Scientist: The target is a bacterial Lrp/AsnC family transcriptional regulator.

Target sequence: MYKLDNTNREILSILQNDGSITNADLARKVGLAPASTLERVRKLENSGIISGYAALVNHEKVGVPILAIVEITMSDHSAASIKAFQDAVQEIPEILECYHVAGEKDFILKIVAKDIPDYERLAVAEIAVIPNLGRVSTMFVLSTKKQRTSIPL

Starting minibinder: SDEAAKEFRKFLEGYRKQFEKILEYLEEVPAEEKANALDRAIGFFSFAVLELKIELKRLKGASDELARLVYKLADEYAEKFAAAYEKAAEEEKQ

The two are predicted to dock like this:
Amino acid sequence: MYKLDNTNREILSILQNDGSITNADLARKVGLAPASTLERVRKLENSGIISGYAALVNHEKVGVPILAIVEITMSDHSAASIKAFQDAVQEIPEILECYHVAGEKDFILKIVAKDIPDYERLAVAEIAVIPNLGRVSTMFVLSTKKQRTSIPL
Amino acid sequence: SDEAAKEFRKFLEGYRKQFEKILEYLEEVPAEEKANALDRAIGFFSFAVLELKIELKRLKGASDELARLVYKLADEYAEKFAAAYEKAAEEEKQ
């Protein structure tokens, strides 16, 4: 486990909540000179502890309000079938997350769509055609009660 | 087979539970959002019924009993979603 000092923990905490903060403001908040702060941020980026920066988008306000959690069971659990499924998922931009899970199901997906007919097209034309797919079970998300991206440190 | 029929009943019951949760949710949605929520719920219901019918046709040895269960579920919830729509329309007039 990589060990972080308290200053780097504070930098990560601030950046996870405001990635657009200027280096000057970040330095003020952590009590360091701007040059020292920049050096620390660069090391966190280069080490991969900071994996990237991205805007958080409200999917309901950009015309893709449908959110579904999808459980997948494969009919064939060979390594080739698992890899083919994973590769197919990479080509479908509406699939935001895909987890290969331990348990009765094989994959858990998070999917967005413009409306229910759009979701039906995706499910039938893009997902159901993936080889060796067993059962696809859709759970539509009624509302999102918590959506936290920051990891507590 | 009996195993396939058991799995299908579980699949069907899963959708029944989702329909009940959606109907409960519709009771709590603010009036201003209710029309959109109803449109989405009816769309999901239609998709779920279609998916159940497709999976029923894929079953080897699918029985008239399983088909009857799917159509009974579809009829039951078509009535419940229609009632929710009428209730929302009445509340809008007030």

All structures and binding effects here are model predictions, and experiments might show something different.

What happens in the first trial, with Q18H+K21I+F47S in the binder?

Colleague: It comes out far behind the starting design in the prediction, and no reliable binding pose emerges. F47, on the binder's second helix, originally lies against target Y119, E120, A123 and T138, a surface that little serine could hardly cover. On the first helix, Q18 hydrogen-bonds to the backbone of target T138, while K21 only grazes target L142. Losing the ring is a plausible cause, but the three effects cannot be separated.

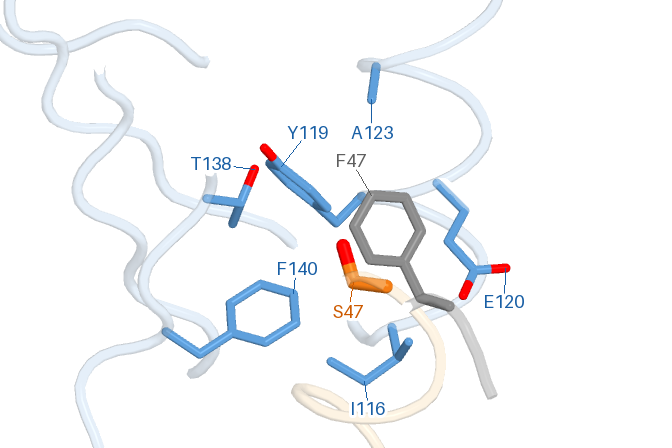
F47S beside target Y119, E120, A123 and T138, with the old side chain gray, the new one orange and target residues blue. These views use one predicted model apiece and draw its polar contacts as dashes; the text goes by what most predictions agree on, which may be fewer bonds.

Scientist: What does F11P do to the starting design?

Colleague: Predicted binding is reduced, and the binder's placement becomes uncertain. F11, on the first helix, rests against target R135 and S137. Proline removes that aromatic surface and lacks the backbone NH that a helix uses for hydrogen bonding, so it may disturb both the contact and the helix.

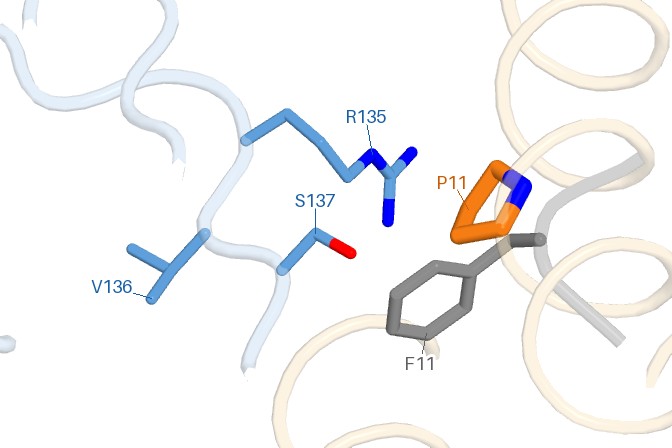
F11P with target R135, V136 and S137.

Scientist: And R40V, on the second helix?

Colleague: That is predicted to be severely damaging, with no dependable pose. Binder R40 only brushes target P65, I66 and I116, so its contacts don't explain so large an effect. Valine is short, nonpolar and branched near the backbone, which may suit this helical position poorly.

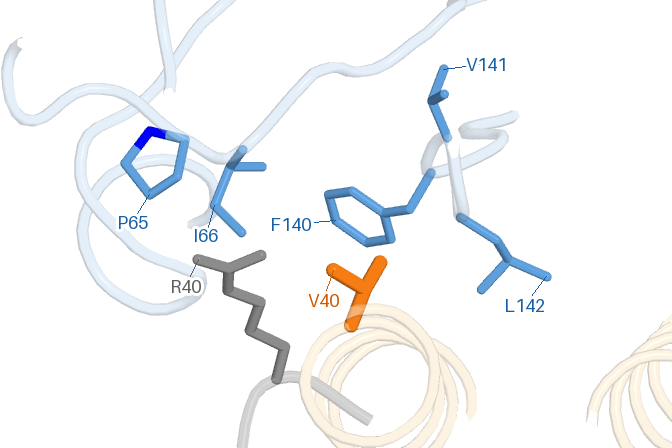
R40V near target P65, I66 and F140.

Scientist: How does F44M+S46R fare?

Colleague: The pair is predicted to improve binding, and it becomes the best design so far. Binder F44 touches target F140, whereas M44 reaches both F140 and I116, perhaps because a flexible chain fits between those hydrophobic residues more easily than a rigid ring. Binder position 46 has no lasting target contact as either serine or arginine.

The interface also shifts. Binder E51 settles against target S137 and T138, and binder E55 against target R135, while the first helix gives up packing on target S137, M139 and L142 through F11, Q18 and I22. Methionine is the more obvious explanation, but neither substitution is tried alone.

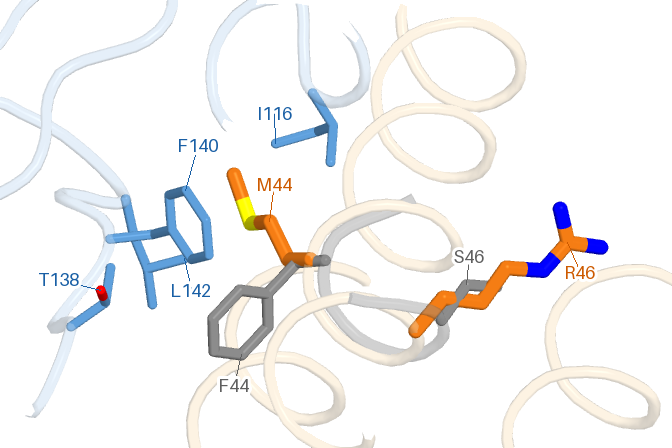
F44M+S46R, with target I116, T138, F140 and L142.

Scientist: Building on that design, what about Y25H?

Colleague: It is predicted to be neutral and is not kept. Y25, on the binder's first helix, lies against target L142 and hydrogen-bonds to its backbone. Histidine keeps the packing without that bond, and binder E55 gains a hydrogen bond to the backbone of target V136. The tyrosine's bond seems dispensable, or else is compensated for.

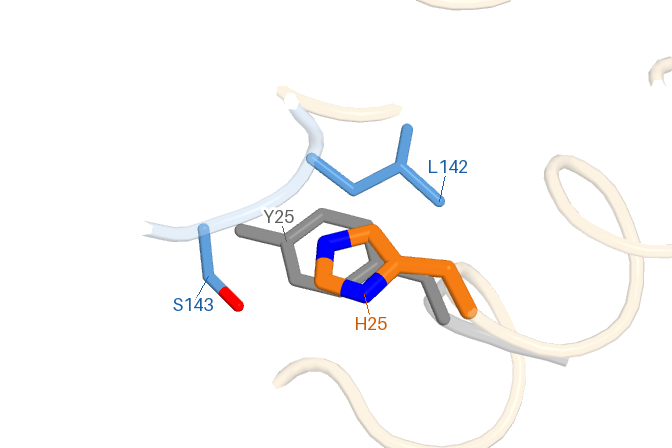
Y25H beside target L142 and S143.

Scientist: What comes of K21E+M44R+R58L?

Colleague: This variant falls far behind in the prediction and has no well-defined pose. Arginine at binder position 44 brings a charge to where methionine meets the hydrophobic I116 and F140 of the target, which is probably costly. Binder R58 lies against target G134 and near the like charge of R135, so leucine might relieve some repulsion, and binder K21 has only a glancing contact with target L142. Their separate effects remain unknown.

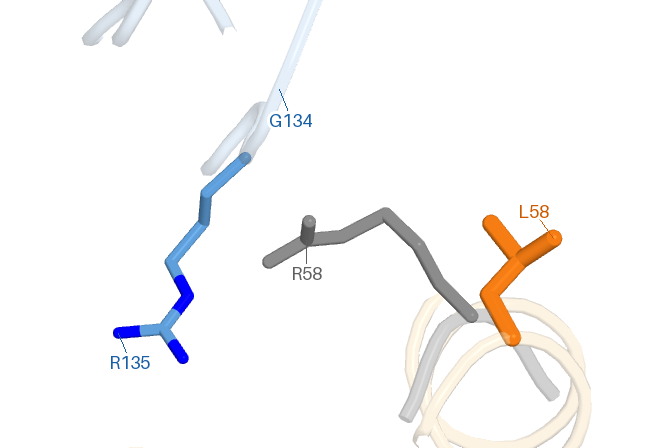
R58L near target G134 and R135, with the variant laid onto the earlier design's pose.

Scientist: Back at position 25, what does Y25L give?

Colleague: Predicted binding is greatly reduced. Leucine still touches target L142, and binder F11 even regains contact with target S137. The hydrogen bond to the L142 backbone goes, but histidine loses it too without a penalty, so the contacts don't account for the drop. A flat ring, or one bearing a polar group, may suit this spot better than a branched aliphatic chain.

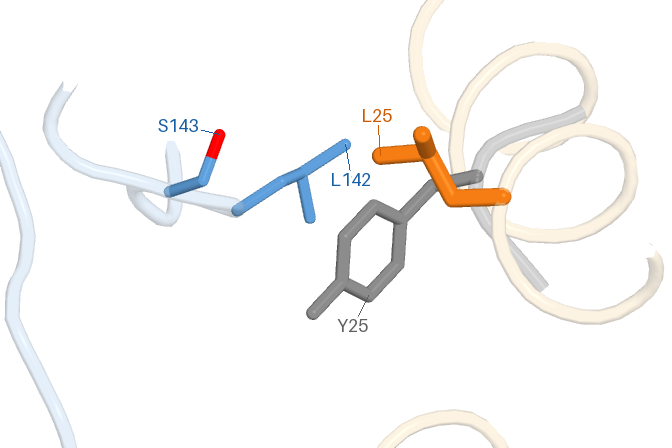
Y25L next to target L142 and S143.

Scientist: How about E51Y, on the second helix?

Colleague: The substitution is predicted to be deleterious. Binder E51 fits against S137 and T138 on a target strand, hydrogen-bonding to both the backbone and the side chain of T138. Tyrosine gives all that up and leans on target V136 instead, and binder E55 stops packing against target R135. New contacts from binder F11 to target S137 and binder I54 to target V124 apparently cannot replace the carboxylate's hydrogen bonds.

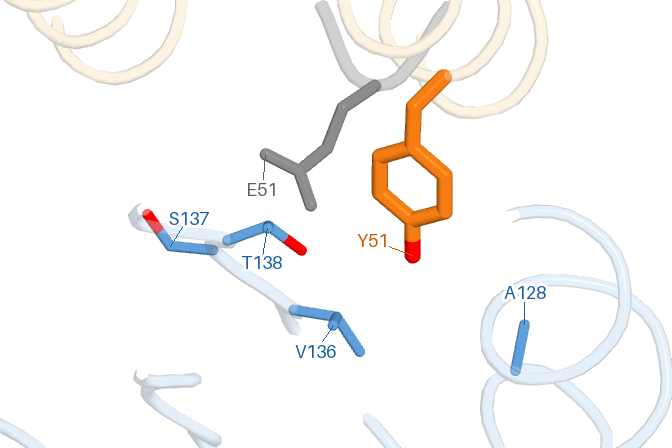
E51Y with target V136, S137 and T138.

Scientist: What is the result for Y25H+R40E?

Colleague: Predicted binding is essentially unchanged, so the F44M+S46R design stays. Binder H25 again rests on target L142. Binder R40 by now packs against target P65 and I66, and glutamate retains only the I66 contact. Since Y25H is neutral alone, position 40 seems not to need a positive charge. Given the valine result, a longer, polar, helix-friendly side chain may be what counts.

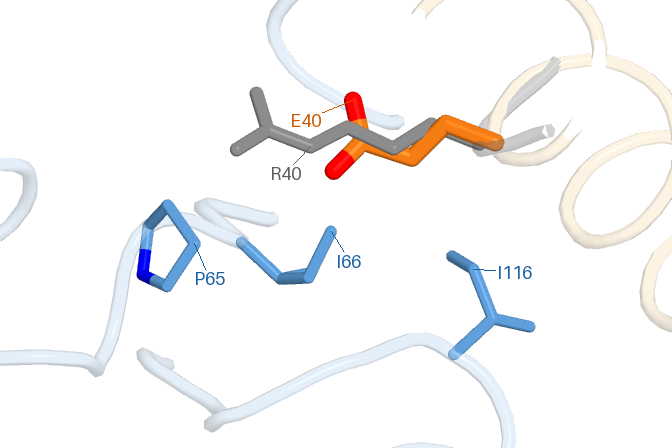
R40E near target P65, I66 and I116.

Scientist: And Y25F+F47H+R58H?

Colleague: Together they are predicted to impair binding. Binder F47 spans target Y119, E120, A123, T138 and F140. Histidine keeps much of this and adds a hydrogen bond to E120, but loses A123. Binder F25 stays on target L142 without the backbone bond, and binder H58 lets go of target G134. A smaller, more polar ring at 47 may fill its site less well, though any of the three could be responsible.

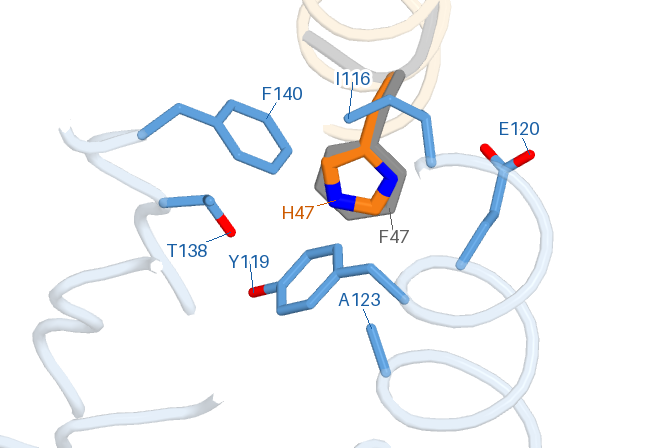
F47H among target Y119, E120, A123, T138 and F140.

Scientist: What does the prediction say about F47I+L50Y?

Colleague: That pair comes out behind. Binder I47 still meets target Y119, E120 and F140 but misses A123 and T138, while binder position 50 moves from target E120 to V124 as tyrosine. Binder R40 and M44 also lose target I66 and I116, respectively, and binder E7 ends up near the like-charged target E104. Hydrophobicity alone may be insufficient at 47, although the bulkier tyrosine could equally be disturbing the fit.

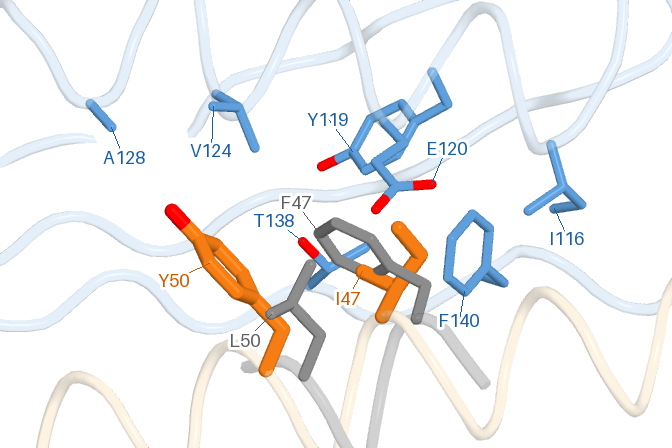
F47I+L50Y with target Y119, E120, V124, T138 and F140.

Scientist: What about Q18L+E51L?

Colleague: It is predicted to be strongly deleterious, leaving no trustworthy pose. Binder Q18 and E51 both hydrogen-bond to the backbone of target T138, and E51 also bonds to its side chain. Leucine side chains can do neither. As with E51Y, this suggests that the strand needs polar partners, though the share due to Q18L is unknown.

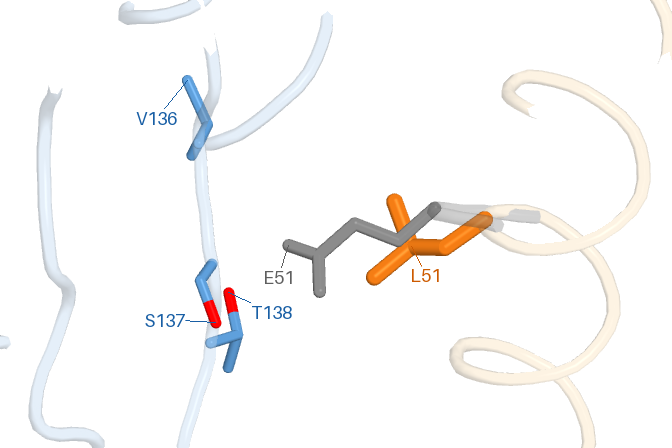
E51L beside target V136, S137 and T138.

Scientist: And M44A on its own?

Colleague: Predicted binding is reduced. Alanine still touches target F140 but cannot reach I116, and binder R40 slips off target P65. Phenylalanine also misses I116, which supports the idea that position 44 benefits from a nonpolar chain able to bridge I116 and F140.

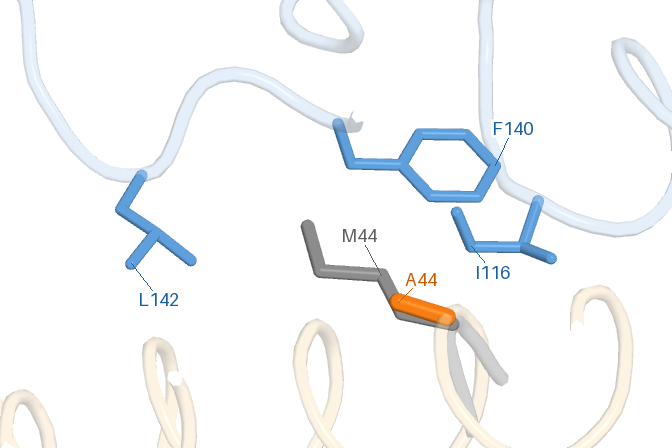
M44A with target I116, F140 and L142.

Scientist: How does Y25H+G43E+D75E turn out?

Colleague: This combination is predicted to be advantageous and is carried forward as the best design so far. G43, on the binder's second helix, scarcely reaches target I116, whereas glutamate lies against I116 and P117 and should also favor a helix more than glycine does. Binder H25 keeps the target L142 contact, and position 75, on the third helix, makes no steady contact before or after.

Elsewhere, binder E55 gains hydrogen bonds involving its own backbone with target R135, and the target's backbone at V136. Binder F11 returns to target S137, while binder R40 loses target P65. With Y25H neutral alone, G43E is a reasonable candidate for the gain, but it is never separated from D75E.

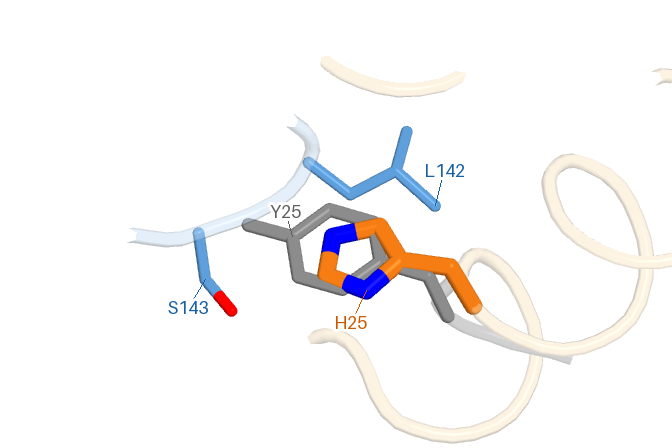
Y25H alongside target L142 and S143.

Scientist: On that design, what does A48L do?

Colleague: It is predicted to be beneficial and becomes the best design so far. A48, on the binder's second helix, has no steady contact with the target. Leucine extends to target T138 and F140, probably filling spare room beside the aromatic ring, and binder Q18 gains a hydrogen bond to the F140 backbone. Here the gain can be assigned to a single substitution.

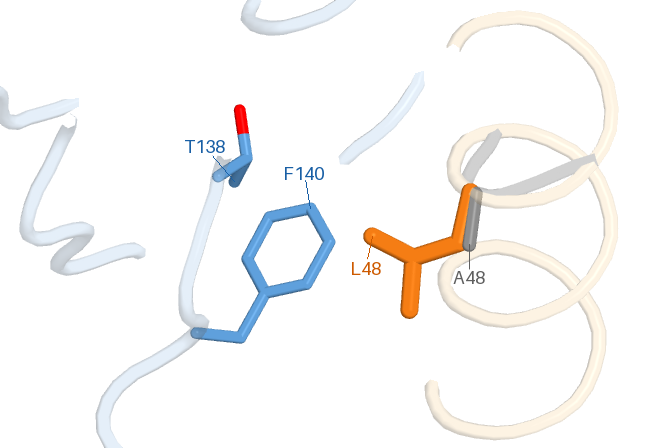
A48L with target T138 and F140.

Scientist: What happens with E43M+F47N?

Colleague: Predicted binding drops sharply. Binder M43 touches target I116 and P117, where glutamate in this design touches only I116. Binder N47 keeps target Y119 and F140 and picks up I116, but loses E120, A123 and T138. A small polar residue probably covers the phenylalanine's site poorly, although E43M is not tested separately.

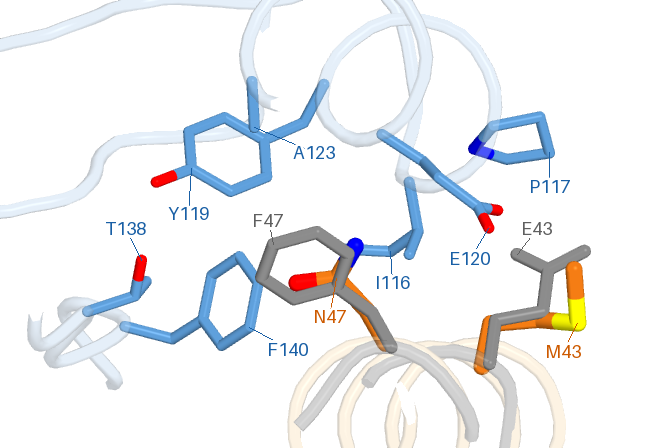
F47N+E43M with target I116, P117, Y119, E120, A123, T138 and F140.

Scientist: Which design is best overall?

Colleague: The one carrying Y25H+G43E+F44M+S46R+A48L+D75E. It comes out far ahead of the starting design in the prediction, with a confidently modelled interface.

Final sequence: SDEAAKEFRKFLEGYRKQFEKILEHLEEVPAEEKANALDRAIEMFRFLVLELKIELKRLKGASDELARLVYKLAEEYAEKFAAAYEKAAEEEKQ

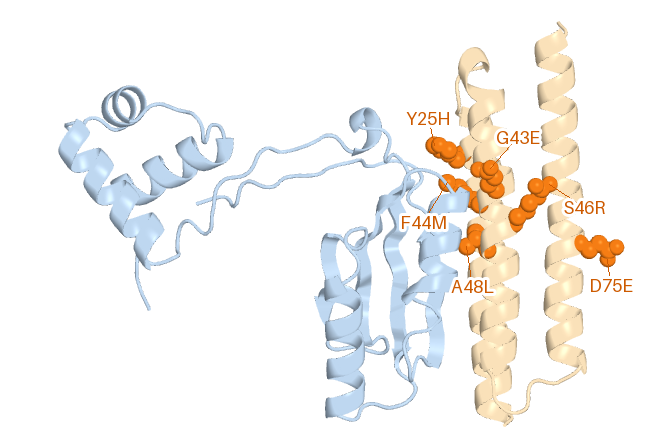
The final complex, with the target pale blue, the binder pale orange and side chains that differ from the start shown as orange spheres.

Scientist: So what does this target want from a binder?

Colleague: The predictions favor a nonpolar cluster on the binder's second helix around target F140: flexible M44 reaching to I116, L48 reaching to T138, and the F47 ring extending across Y119, E120 and A123. Every variant replacing F47 does worse, though all contain other substitutions.

Beside that cluster, they favor polar partners for the target's strands, with binder E51 and Q18 hydrogen-bonding to T138, and binder E55 forming a salt bridge with R135. Around the edges, the preferred binder residues are phenylalanine at 11, tyrosine or histidine at 25, a long polar side chain at 40, and possibly glutamate rather than glycine at 43.

The predictions argue against proline at binder position 11, leucine at 25, valine at 40, alanine at 44 and tyrosine at 51. Less directly, they discourage a charge at 44, smaller side chains at 47, and nonpolar replacements for the residues that hydrogen-bond to target T138.